Designing an antibody against a Staphylococcus helix-turn-helix domain-containing protein

Target sequence: MIERHKKLIKLFLSNPYTYLSANEIAEYLNVSNRTVRNDIKILNDKFENTIIKSAKSKGYVLNNQ

Starting antibody Fv, numbered sequentially along each chain: VH: EVQLVESGGGLVQPKGSLKLSCAASGFVFHVSNMNWVRQAPGKGLEWVARILRKSAGYATYYADSVKDRFTISRDDSQSMLYLQMNNLKTEDTAMYYCVRAQLITPNDPTRSYLDYWGQGTLVTVSA VL: DIQMTQSTSSLSASLGDRVTISCRASQDISNFLNWYQQKPDGTVKVLIYYASSLQSGVPSRFSGSGSGTDYSLTISNLEQEDIATYFCQQSYSTLATFGGGTKLEIK

All structures and effects on binding described here are computed estimates, untested by experiment.

1. How would you describe the impact of heavy-chain Leu103 to Phe on binding? Positive, most likely, compared with the starting design. Both side chains rest against target Tyr17 and Thr18 from CDR-H3, but a flat ring may fit that surface better. Heavy-chain Asn107 also gains a hydrogen bond to the backbone of target Tyr19. This variant becomes the reference, the design to beat.

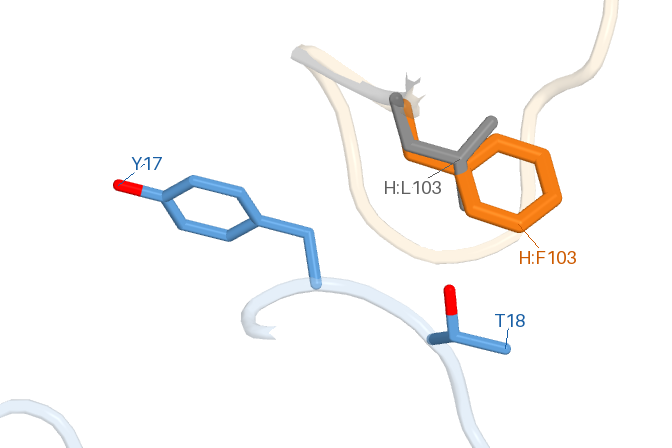
Heavy-chain Leu103 to Phe beside target Tyr17 and Thr18, with the old side chain gray, the new one orange and target residues blue. Each close-up shows one of several predicted models, with close polar atoms joined by dashes; only those that persist from model to model count as bonds in the text.

2. Were the binder to carry heavy-chain Val28 to Phe and Val31 to Thr, how would it fare? Likely worse than the reference. In CDR-H1, position 28 still meets target Leu11 and Tyr28, and position 31 target Leu20 and Glu24. However, heavy-chain His30 trades its contacts with target Glu24 and Tyr28 for a hydrogen bond to Glu27, perhaps a poor exchange.

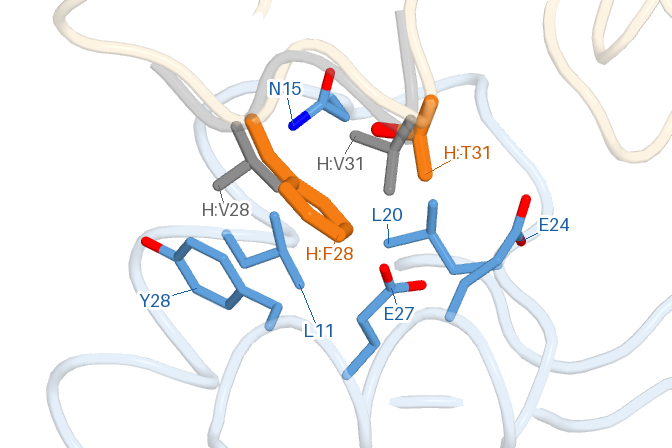
Heavy-chain Val28 to Phe and Val31 to Thr near target Leu11, Leu20, Glu24 and Tyr28.

3. Is the heavy-chain Val28 to Ile variant expected to bind less well than the reference? Yes, much weaker binding is predicted. Valine lies against target Leu11 and Tyr28, whereas the isoleucine variant cannot be placed reliably on the target. That leaves no contacts to explain why one extra carbon matters so much.

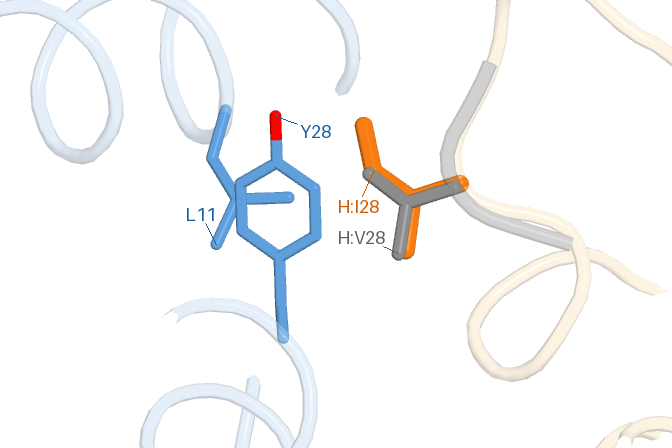
Heavy-chain Val28 to Ile with target Leu11 and Tyr28.

4. Do heavy-chain Val31 to Ile and Asn107 to Asp strengthen or weaken the complex? Neither, by prediction, so the reference stays. Ile31 keeps valine's contacts with target Leu20 and Glu24. Asp107 preserves the packing on target Tyr19 and the hydrogen bonds to the Tyr17 and Tyr19 backbones.

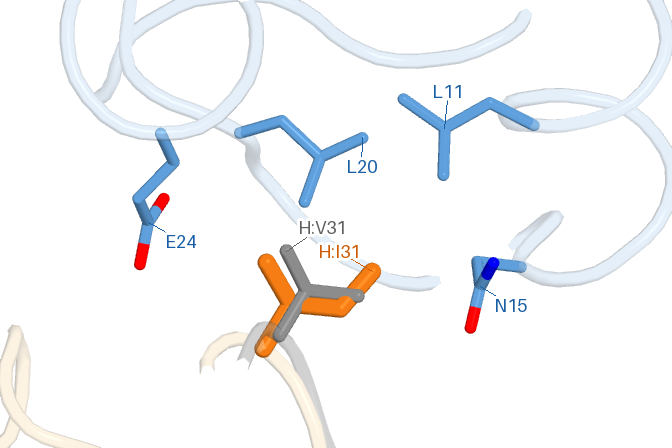
Heavy-chain Val31 to Ile near target Leu20 and Glu24.

5. What impact does heavy-chain Ile104 to Ser have on binding? A strongly positive one, most likely. Either residue only grazes target Tyr17, but the surrounding contacts shift. Heavy-chain Pro109 replaces Pro106 against target Tyr19, and heavy-chain Asn107 loses both hydrogen bonds. The small, polar serine may let CDR-H3 settle more comfortably. This is the new reference.

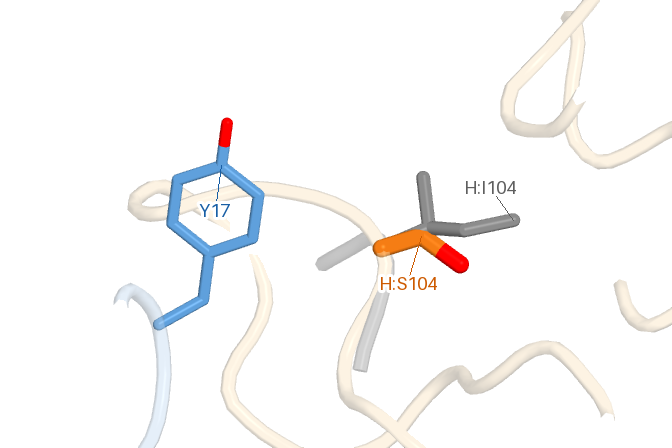
Heavy-chain Ile104 to Ser beside target Tyr17.

6. How would a binder carrying heavy-chain His30 to Leu and Phe103 to Leu fare? Likely worse than the reference. Leu30 cannot make histidine's hydrogen bond to the target Glu24 backbone, and it loses target Tyr28. Leu103 keeps its partners, but heavy-chain Pro109 leaves target Tyr19. A new salt bridge from heavy-chain Lys54 to target Glu27 and renewed heavy-chain Asn107 contacts apparently fail to compensate.

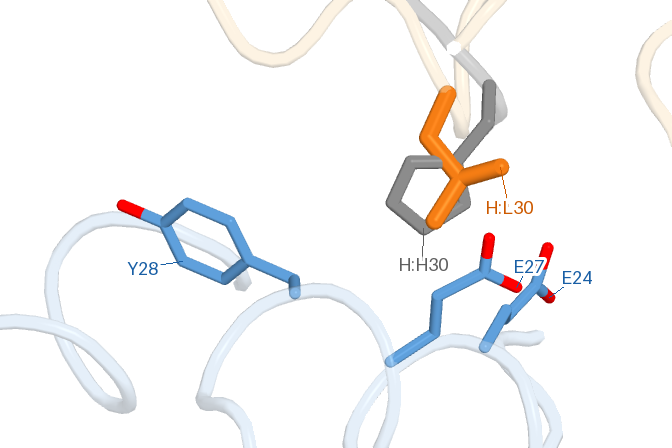
Heavy-chain His30 to Leu with target Glu24, Glu27 and Tyr28.

7. Should heavy-chain Phe103 to Leu with Thr105 to Ser bind less well than the reference? Yes, far weaker binding is expected. Position 103 still meets target Tyr17 and Thr18, and position 105 still only brushes Tyr17. Heavy-chain Asn107 regains contacts, but heavy-chain Pro109 and Ser55 stop packing on target Tyr19 and Glu24, respectively. Losing the ring may contribute.

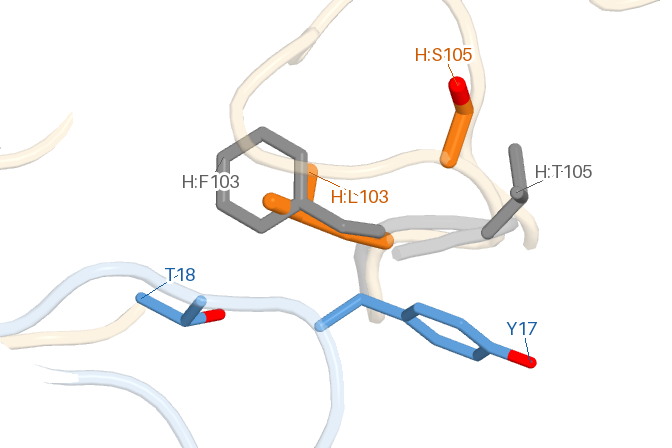
Heavy-chain Phe103 to Leu and Thr105 to Ser near target Tyr17 and Thr18.

8. Do heavy-chain His30 to Arg and Phe103 to Pro strengthen or weaken the complex? They are predicted to weaken it. Arginine might seem suited to target Glu24 and Glu27, yet it loses both and retains only Tyr28. Pro103 offers target Tyr17 and Thr18 a smaller surface, and heavy-chain Ser55 no longer packs against target Glu24. Either mutation could be responsible.

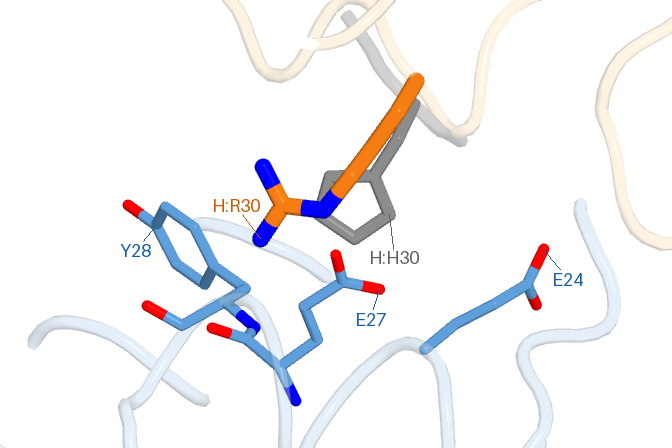
Heavy-chain His30 to Arg with target Glu24, Glu27 and Tyr28.

9. How would you describe the impact of heavy-chain Phe103 to Tyr and Ser104 to Thr? Strongly negative, most likely. The added hydroxyl and methyl groups find no new partners. Heavy-chain Pro106 moves from target Tyr17 to Tyr19, which heavy-chain Asn107 also engages and Pro109 leaves. This partly reverses the shift in trial 5, suggesting that the loop is sensitive to small additions.

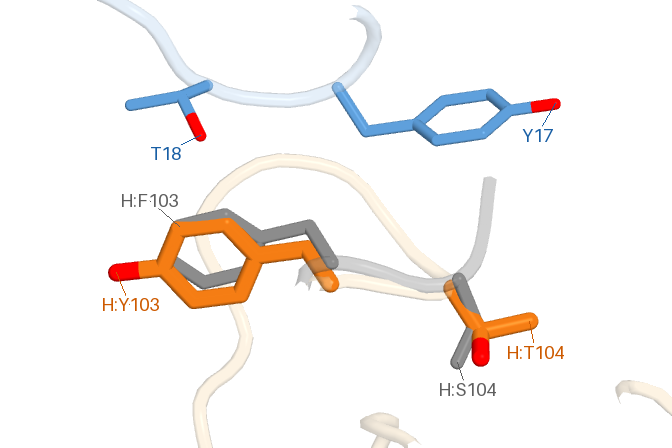
Heavy-chain Phe103 to Tyr and Ser104 to Thr near target Tyr17 and Thr18.

10. Were the binder to carry heavy-chain Ser55 to Arg, how would it fare? Likely far worse than the reference. In CDR-H2, serine hydrogen-bonds to target Glu24. Arginine gives up that bond, packs against target Ser21 and Glu24, and bonds to the backbones of Tyr19, Ser57 and Lys58. Heavy-chain Asn107 gains contacts too, but heavy-chain His30 loses target Glu24 and Glu27, which may outweigh the gains.

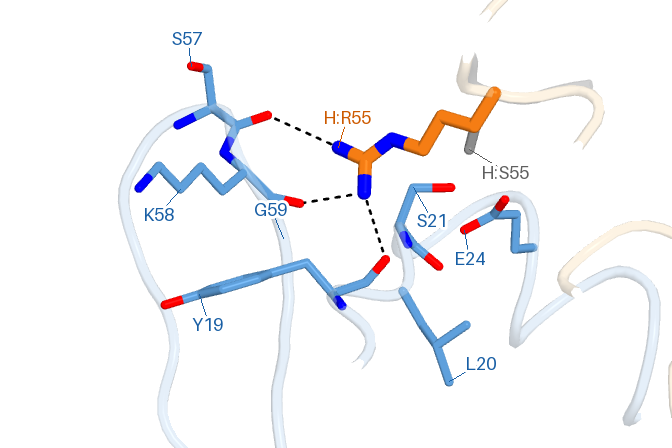
Heavy-chain Ser55 to Arg among target Tyr19, Ser21, Glu24, Ser57 and Lys58.

11. Is the variant with heavy-chain His30 to Arg and Pro106 to Trp expected to bind less well than the reference? Yes, far weaker binding is predicted. Previously His30 meets target Glu24, Glu27 and Tyr28, and Pro106 meets Tyr17; now no dependable binding arrangement emerges. Replacing rigid proline with bulky tryptophan could disturb CDR-H3, though Arg30 may share the blame.

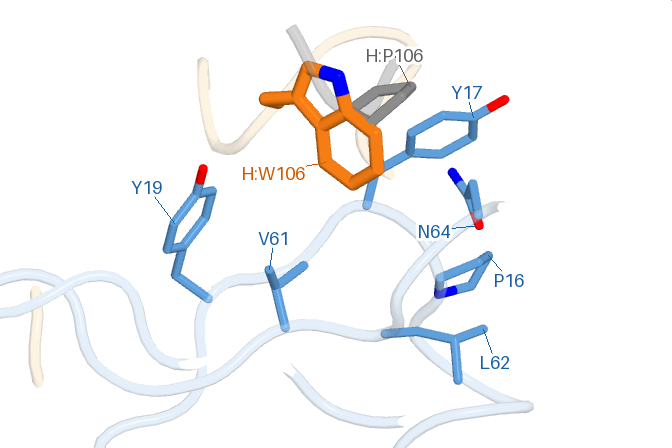
Heavy-chain Pro106 to Trp near target Pro16, Tyr17 and Tyr19.

12. Do heavy-chain Gln102 to Asp and Thr105 to Asp strengthen or weaken the complex? They weaken it greatly in the prediction, leaving the antibody's placement uncertain. Gln102 hydrogen-bonds to the backbone of target Ser14, while Thr105 hardly reaches Tyr17. Aspartate is shorter than glutamine and lacks its side-chain hydrogen-bond donor, and two added negative charges may also unsettle the loop.

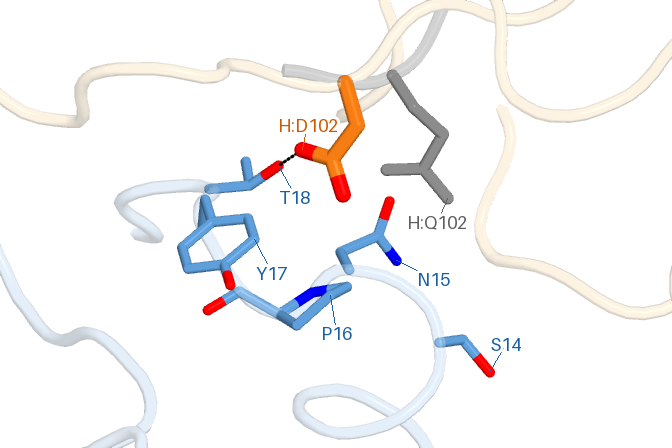
Heavy-chain Gln102 to Asp near target Ser14, Asn15 and Tyr17.

13. What impact do heavy-chain His30 to Phe and Val31 to Ile have on binding? A positive one, most likely. Phe30 forgoes histidine's hydrogen bond but still covers target Glu24, Glu27 and Tyr28, while Ile31 keeps Leu20 and Glu24. More nonpolar surface may suit this face of the target helix. The comparable binding predicted in trial 4 hints that Phe30 matters more, but neither mutation is tried alone. Both enter the reference.

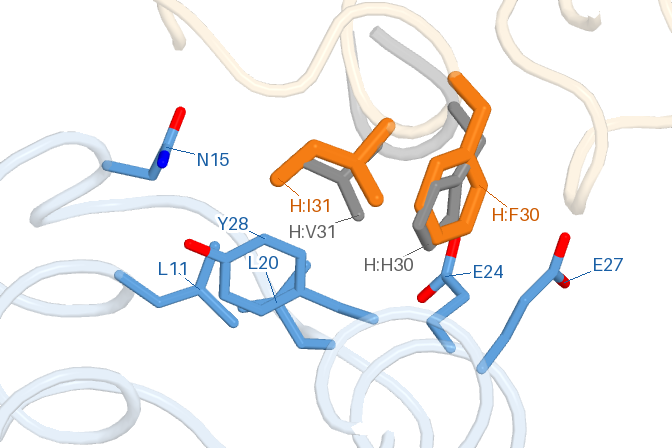
Heavy-chain His30 to Phe and Val31 to Ile near target Leu20, Glu24, Glu27 and Tyr28.

14. How would the binder fare with heavy-chain Phe103 to Leu alone? Likely far worse than the reference. Both residues touch target Tyr17 and Thr18, so the partners alone do not explain the drop. As in trial 1, phenylalanine's broad ring probably fits them better.

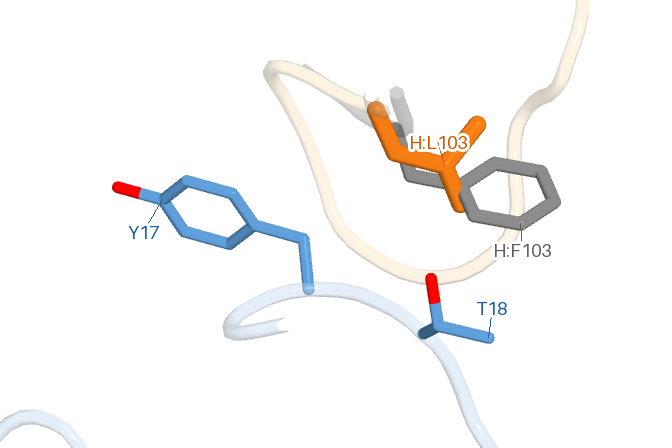
Heavy-chain Phe103 to Leu beside target Tyr17 and Thr18.

15. Should heavy-chain Ser55 to Arg with Ala56 to Asp bind less well than the reference? No, better binding is expected. Arg55 makes the same contacts as in trial 10 and now adds a salt bridge to target Glu24, while heavy-chain Phe30 holds its contacts. Position 56 has no lasting target contact before or after. Asp56, the altered CDR-H1 or both may explain why arginine now fits. This pair joins the reference.

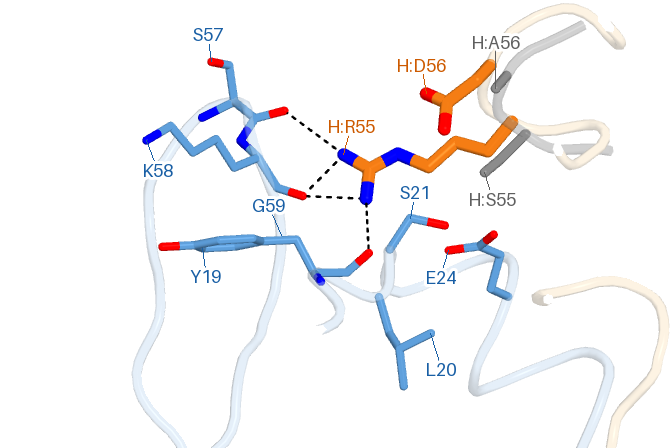
Heavy-chain Ser55 to Arg and Ala56 to Asp near target Tyr19, Ser21, Glu24, Ser57 and Lys58.

16. Do heavy-chain Arg55 to Tyr and Phe103 to Ile strengthen or weaken the complex? They are expected to weaken it sharply. Tyr55 merely rests on target Glu24, losing arginine's salt bridge and backbone hydrogen bonds. Ile103 still meets target Tyr17 and Thr18, but heavy-chain Pro106 loses a backbone hydrogen bond to target Tyr19, and heavy-chain Pro109 its packing there. Both mutations plausibly contribute.

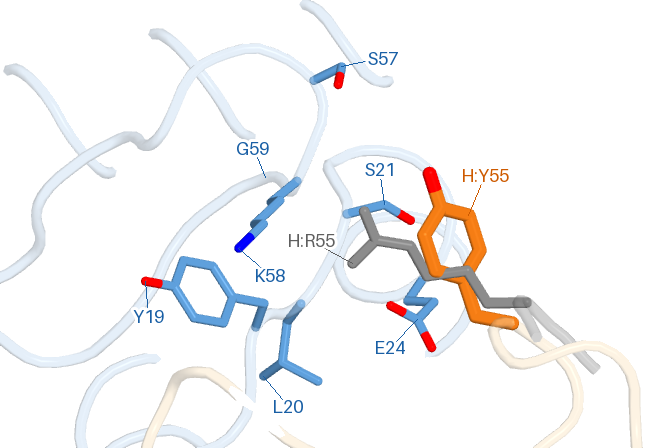
Heavy-chain Arg55 to Tyr among target Tyr19, Ser21, Glu24, Ser57 and Lys58.

The best design comes from trial 15 and is predicted to bind far better than the start, with a confidently modeled interface. It carries heavy-chain His30 to Phe, Val31 to Ile, Ser55 to Arg, Ala56 to Asp, Leu103 to Phe and Ile104 to Ser.

Final sequence: VH: EVQLVESGGGLVQPKGSLKLSCAASGFVFFISNMNWVRQAPGKGLEWVARILRKRDGYATYYADSVKDRFTISRDDSQSMLYLQMNNLKTEDTAMYYCVRAQFSTPNDPTRSYLDYWGQGTLVTVSA VL: DIQMTQSTSSLSASLGDRVTISCRASQDISNFLNWYQQKPDGTVKVLIYYASSLQSGVPSRFSGSGSGTDYSLTISNLEQEDIATYFCQQSYSTLATFGGGTKLEIK

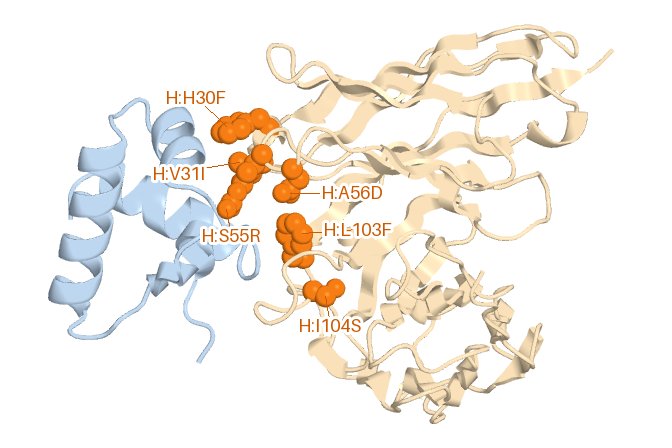
The final complex, with the target pale blue, the binder pale orange and side chains that differ from the start as orange spheres.

Against target Leu11, Leu20, Glu24, Glu27 and Tyr28, the predictions favor nonpolar heavy-chain residues: Val28, with Phe30 and Ile31 together. Target Glu24 and the Tyr19 backbone suit heavy-chain Arg53 and Arg55, although Arg55 is favored only alongside Asp56 and the altered CDR-H1.

On the target loop around Tyr17, they favor heavy-chain Phe103 followed by a small Ser104. The best design also keeps heavy-chain Gln102 bonded to target Ser14, heavy-chain Pro106 and Pro109 against target Tyr17 and Tyr19, and light-chain Tyr49 packed against and hydrogen-bonded to target Tyr17.

The predictions argue against heavy-chain Ile28 and Leu103 and, less directly because they come in pairs, against Arg30, Tyr55, Trp106 and aspartates at 102 and 105. Extra hydrogen bonds alone do not ensure better predicted binding, particularly when neighboring residues lose their contacts.